# Designing a minibinder for an Asp23/Gls24 family protein

The target is an Asp23/Gls24 family envelope stress response protein from Actinomycetes.

Target sequence: MAELAELIAQAVLAHPAVHRLDGGEFGVVASPLPGRRVLGVLAEGPGSPVEIAVVLLLGHPIPEVVEQLRERVKAVAGTVPVDITVADLVVAEPA

Starting binder sequence: SSDRWKIAIKFVSDPKELAKILKEVLPGVPFKEEDGVISIDAFYNGRRWKFIKEGKKVEIIVQ

Predicted structure:
Amino acid sequence: MAELAELIAQAVLAHPAVHRLDGGEFGVVASPLPGRRVLGVLAEGPGSPVEIAVVLLLGHPIPEVVEQLRERVKAVAGTVPVDITVADLVVAEPA
Amino acid sequence: SSDRWKIAIKFVSDPKELAKILKEVLPGVPFKEEDGVISIDAFYNGRRWKFIKEGKKVEIIVQ
Repeated sequence: MAELAELIAQAVLAHPAVHRLDGGEFGVVASPLPGRRVLGVLAEGPGSPVEIAVVLLLGHPIPEVVEQLRERVKAVAGTVPVDITVADLVVAEPA
Repeated sequence: SSDRWKIAIKFVSDPKELAKILKEVLPGVPFKEEDGVISIDAFYNGRRWKFIKEGKKVEIIVQ
């Protein structure tokens, strides 16, 4: 079975404004799993608050992106508090 | 409280450049420009918006 933190990470990374997940300040936004670590998602289990940290692409209104990410996380994790850190903003690289 | 978020903007030393970034990424969010200093401390769209600057690092906290 996929772990909750992995499902959240997949949902967050699917958003077109998200460049990557990020560990936040001091790398503390992460979920340890057997043999691996989900960077950018702190989710300790069902019913617990969730924190995510992301790097966003410029060119999107951030309040809109944040609410869209919150909706995606709650669709996976349920009606828990979701705290979101935008750790950096980057320009999309031209092809 | 619940459903907070924040933005970290790294290494912005020019207040004119910061203002352009804020207008682009936070459209419609009010901020003050007084004596070359930018600040946010406002209730907007149902949330409290607060600007915190520590050196060249800028954080905007939304609660």

Every structure and outcome here comes from computational prediction, and none reflects a laboratory measurement of binding.

## The nonpolar patch and the first binder strand

Trial 1. What does V25→A, in the binder's first helix, do to the starting design?

Result: The calculation disfavors it. Binder V25 makes a backbone hydrogen bond with target I62 and also packs against that residue. Alanine keeps the bond but loses the packing, which suggests that a single methyl group is too small here. The starting design remains the current lead.

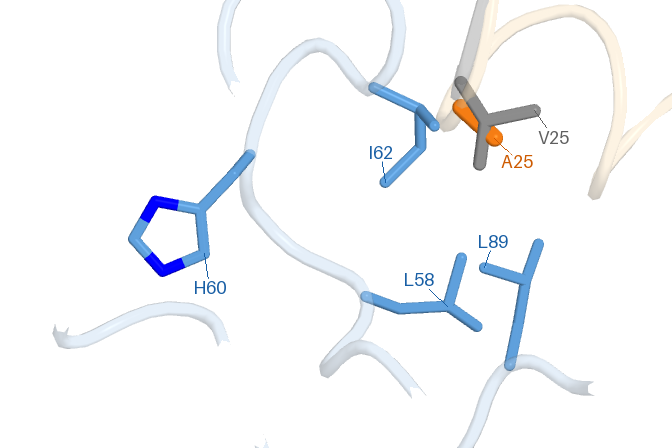
Binder V25→A is shown near target L58, H60, I62 and L89, with the old side chain gray, the new one orange and target residues blue. In every panel, a dashed line is a polar contact in that particular model; the discussion ignores those that don't recur across predictions.

Trial 2. How does the binder fare with W5→Y in its first strand, together with V25→P?

Result: The pair is strongly disfavored. In the current lead, W5 lies against target I62, P63, V66 and I84, but the variant cannot be placed reliably. Tyrosine offers this patch less nonpolar surface, while proline lacks a backbone NH and can distort a helix. Either could be responsible.

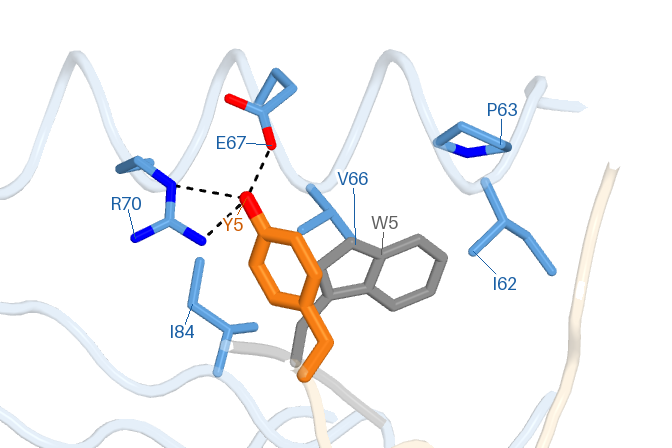
Binder W5→Y is shown with target I62, P63, V66, E67, R70 and I84.

Trial 3. What follows from K10→R, in the loop after that strand?

Result: The calculation is essentially indifferent, and the current lead stays. Both lysine and arginine rest against target D88 and form a salt bridge with it, so the two positive side chains appear interchangeable here.

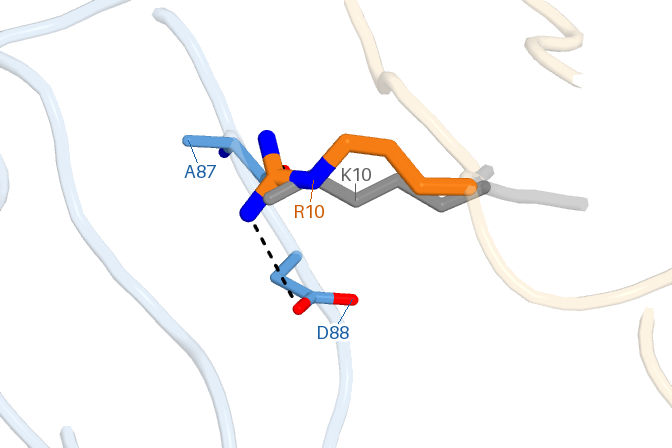
Binder K10→R is shown beside target A87 and D88.

Trial 4. What if K10→R is combined with A8→R in the first strand?

Result: This combination is heavily disfavored. Binder A8 shares a backbone hydrogen bond with target V86, whereas the variant yields no dependable complex. Since K10→R alone makes little difference, A8→R is the likely cause, perhaps because a long, charged side chain fits poorly where the two strands pair.

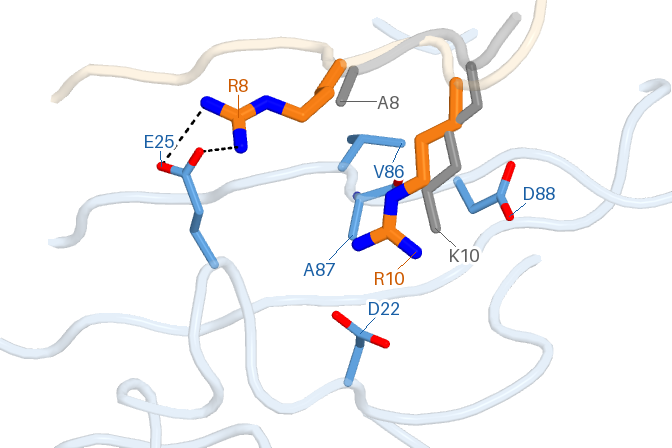
Binder A8→R and K10→R are shown with target D22, E25, V86, A87 and D88.

## Around target P63

Trial 5. What is the effect of W49→K in the binder's fourth strand?

Result: The calculation strongly disfavors the replacement. Binder W49 sits against target P63, and with lysine the binder's placement becomes uncertain. Aromatic rings pack well on proline, and a flexible, charged chain is probably a poor substitute. The tryptophan may also support the binder's own fold.

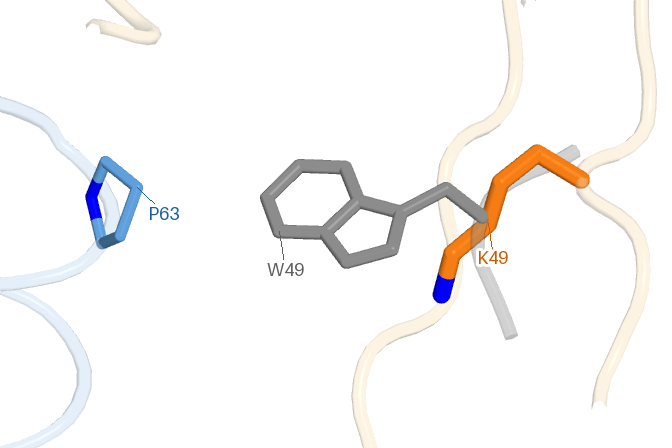
Binder W49→K is shown near target P63, with the variant superimposed on the earlier pose.

Trial 6. How does W49→L fare alongside L26→P, in the loop following the first helix?

Result: Together they are disfavored by a wide margin. Both original residues touch target P63, and no trustworthy arrangement emerges once they are replaced. Losing the aromatic ring or constraining the loop could each disturb this patch, and the trial cannot separate them.

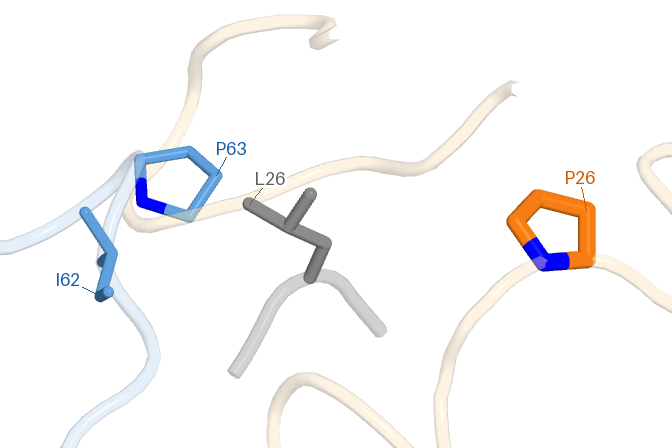
Binder L26→P is shown with target I62 and P63, the variant overlaid on the earlier pose.

## Along target V82 to L89

Trial 7. What happens with K10→P in the binder's loop and K57→R in its fifth strand?

Result: The pair is favored by the calculation and enters the current lead. Proline gives up the salt bridge to target D88 and has no consistent partner. R57 loses the bridge that lysine makes to target E25 and only grazes target A87. Elsewhere, binder V25 gains packing against target L89, while binder P27 loses contact with target P61. The new nonpolar contact or a stiffer loop may outweigh the lost charge pairs, but neither replacement can be credited alone.

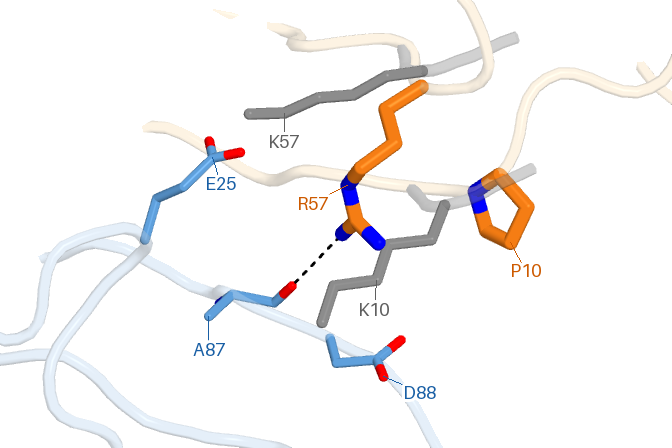
Binder K57→R and K10→P are shown with target E25, A87 and D88.

Trial 8. What comes of I7→L in the binder's first strand?

Result: The calculation favors leucine, which is carried forward with P10 and R57. Both isomers pack against target V86 and L89, and neighboring binder A8 now also meets target A87. Leucine branches farther from the backbone, which may let the paired strands settle together more comfortably.

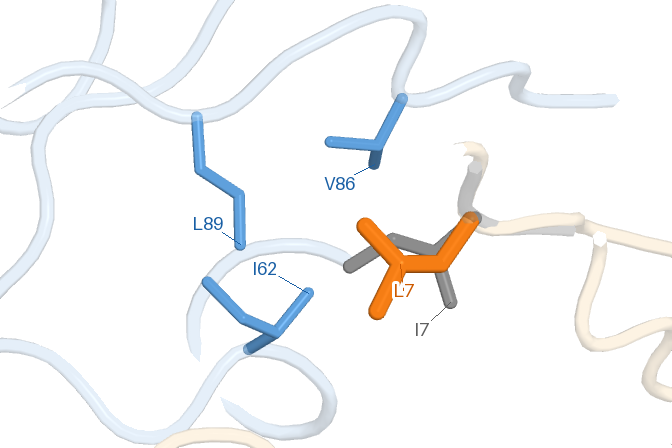
Binder I7→L is shown among target I62, V86 and L89.

Trial 9. How do L7→V and I9→E, both in that strand, compare with the current lead?

Result: They are disfavored. The binder adopts a different pose, with V7 against target L58 and V91 instead of V86 and L89. Binder I9 packs against target L89, whereas E9 finds no lasting contact. Shortening one nonpolar side chain and putting a charge on another plausibly undermines the original fit, though their shares are unknown.

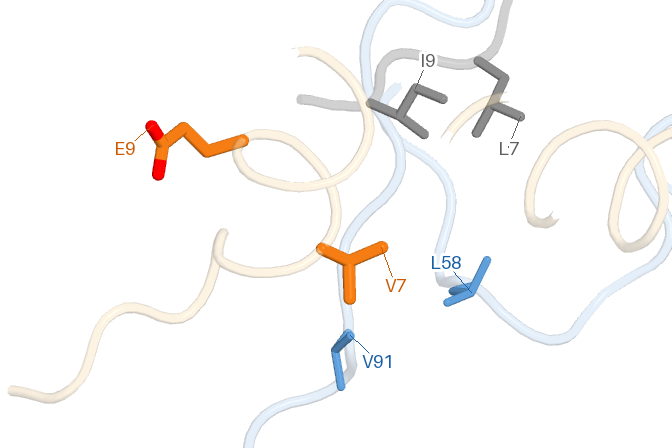
Binder L7→V and I9→E are shown with target L58 and V91, the earlier binder superimposed on the new pose.

Trial 10. What does L7→F do when paired with D3→L, near the binder's N terminus?

Result: The calculation weighs heavily against this pair. Binder D3 forms salt bridges with target R70 and K74, packs against R70, and makes hydrogen bonds with R70 and the backbone of target V82. The variant has no reliable docking position. Leucine cannot supply those charge pairs, and phenylalanine may crowd target V86 and L89, so both are suspects.

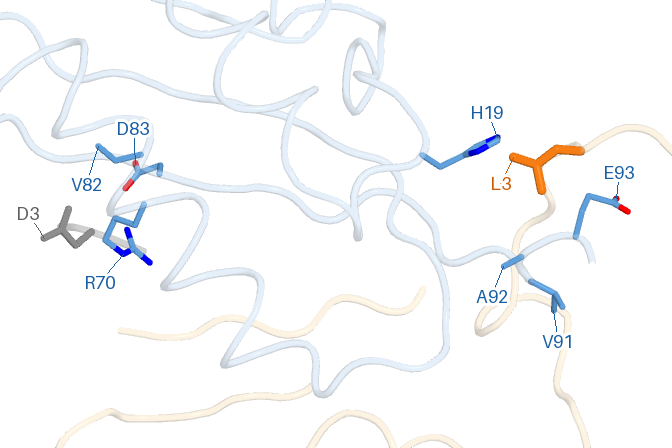
Binder D3→L is shown on the earlier pose, with target residues including R70, V82 and D83.

Trial 11. What about D3→V and L7→W at the same positions?

Result: These are strongly disfavored too. The binder sits differently, with V3 just brushing target V91 and the links to target R70, K74 and V82 gone. W7 lies against target D88 in place of V86 and L89. Lost charge, added bulk or both could explain the shift.

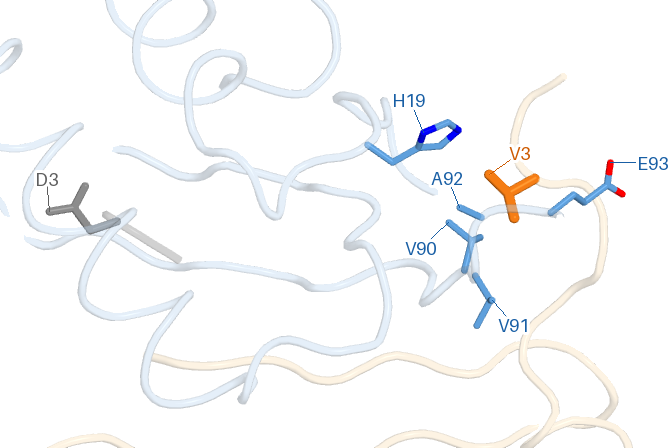
Binder D3→V is shown with target H19 and V90 to E93, the earlier binder overlaid on the new pose.

## Behind the contact surface

Trial 12. How does the binder respond to F11→R in a loop and A19→L in its first helix?

Result: The calculation favors this variant, and both replacements join the current lead. Neither position holds a steady contact with the target before or after. Elsewhere, however, binder L7 gains packing with target I62, binder P10 meets target D88, and binder R57 forms a salt bridge with target E25. An indirect adjustment of the binder's shape is plausible, but which replacement produces it is unresolved.

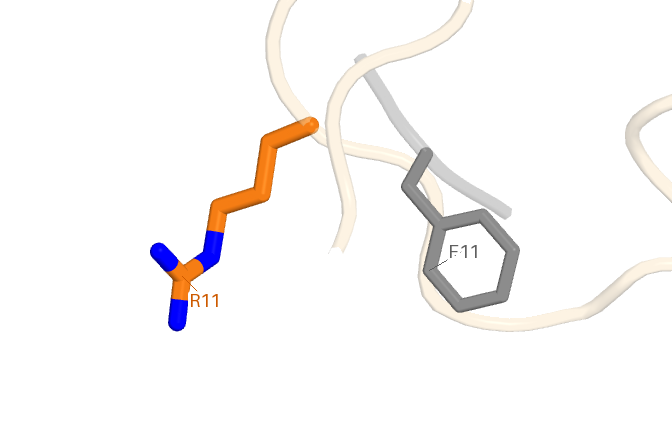
Binder F11→R is shown with the earlier binder superimposed on the new pose and no target residue near enough to draw.

Trial 13. What does K56→G do in the loop before the binder's fifth strand?

Result: Glycine is sharply disfavored. Neither residue engages the target consistently, although binder P10 loses its contact with target D88. Glycine may loosen the loop, but the contacts hardly explain so large an effect.

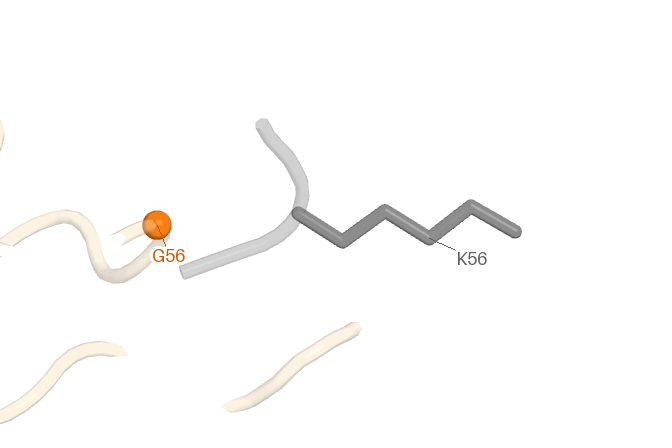
Binder K56→G is shown with the earlier binder overlaid on the new pose and no target residue within drawing range.

Trial 14. How does S39→I, in the binder's third strand, turn out?

Result: It is strongly disfavored by the calculation. Neither serine nor isoleucine has a persistent target partner, and the contacts offer no explanation.

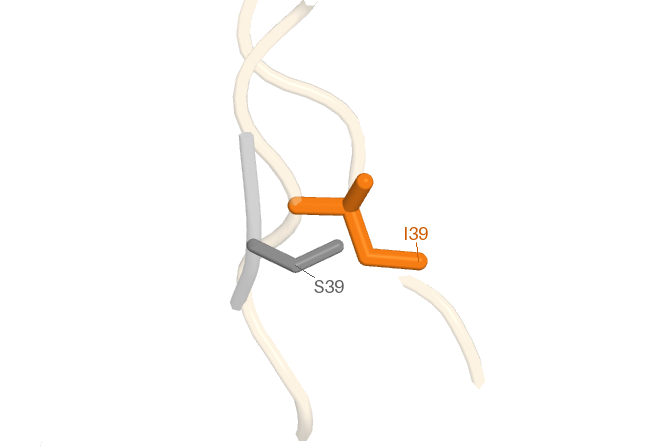
Binder S39→I is shown with no target residue close enough to include.

## The cluster of target I62, V86 and L89

Trial 15. What is the effect of L7→I combined with I21→K in the binder's first helix?

Result: The calculation disfavors the pair by a large margin. I7 keeps target I62 and V86 but loses L89. Binder I21 lightly touches target L58 and L89, while K21 packs against L58, bringing a charged residue to a nonpolar one. Binder A8 and P10 also lose their packing with target A87 and D88, and binder E59 no longer sits near the like charge of target E25. Trial 8 suggests that returning to isoleucine contributes, but the cost of lysine is not isolated.

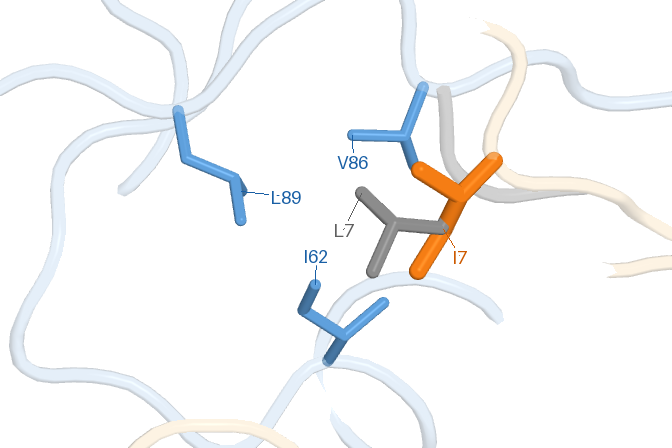
Binder L7→I is shown with target I62, V86 and L89.

Trial 16. How does L7→M fare on its own?

Result: Methionine is disfavored, so the current lead stands. M7 retains target I62 and V86 but not L89. Binder P10 parts from target D88, and binder R57 loses its salt bridge to target E25. Binder S1 gains contact with target P81, and the like-charge pairing of binder E59 with target E25 disappears, but these apparently do not compensate. Leucine's branched tip seems to fill this site better than a flexible, unbranched chain.

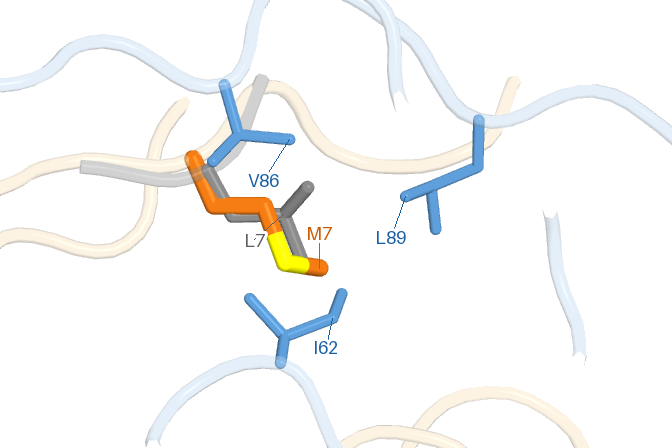
Binder L7→M is shown beside target I62, V86 and L89.

## The whole interface

The best design overall comes from trial 12 and carries I7→L, K10→P, F11→R, A19→L and K57→R. The calculation strongly favors it over the start and predicts its interface with confidence.

Final binder sequence: SSDRWKLAIPRVSDPKELLKILKEVLPGVPFKEEDGVISIDAFYNGRRWKFIKEGKRVEIIVQ

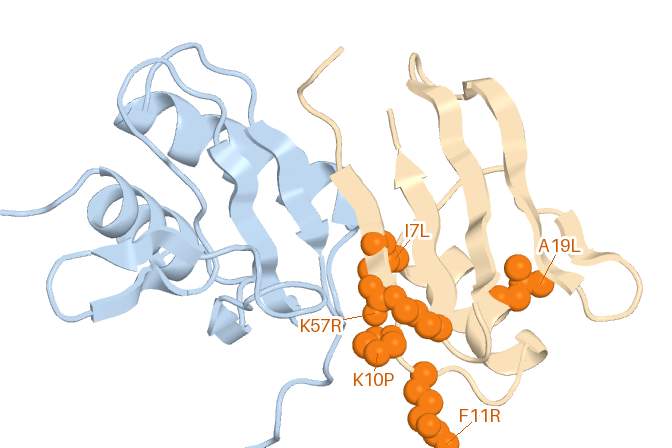
The final complex is shown with the target pale blue, the binder pale orange and the side chains that differ from the start as orange spheres.

Against this target, the predictions favor a binder whose residues 4, 6 and 8 pair through backbone hydrogen bonds with target I84 and V86. Nonpolar side chains surround that pairing. A large aromatic at binder position 5 covers target I62, P63, V66 and I84. Leucine at position 7 spans target I62, V86 and L89, and is preferred to isoleucine or methionine. Binder V25 packs against target I62 and L89, while binder L26 and P27 meet target P63 and P61.

Complementary charges complete the modelled interface: binder D3 with target R70 and K74, binder R47 with target E67, and binder R57 with target E25. A salt bridge to target D88 appears dispensable.

The predictions argue against shrinking binder V25, putting a long, charged residue at position 8, or replacing W49 with lysine, even though W49 makes no steady target contact in the final model. With less certainty, because the replacements come in pairs, they also disfavor removing the acid at position 3, aromatics or valine at 7, charges at 9 or 21, and proline at 25 or 26. Away from the contact surface, they favor keeping binder S39 and K56, along with R11 and L19 as a pair.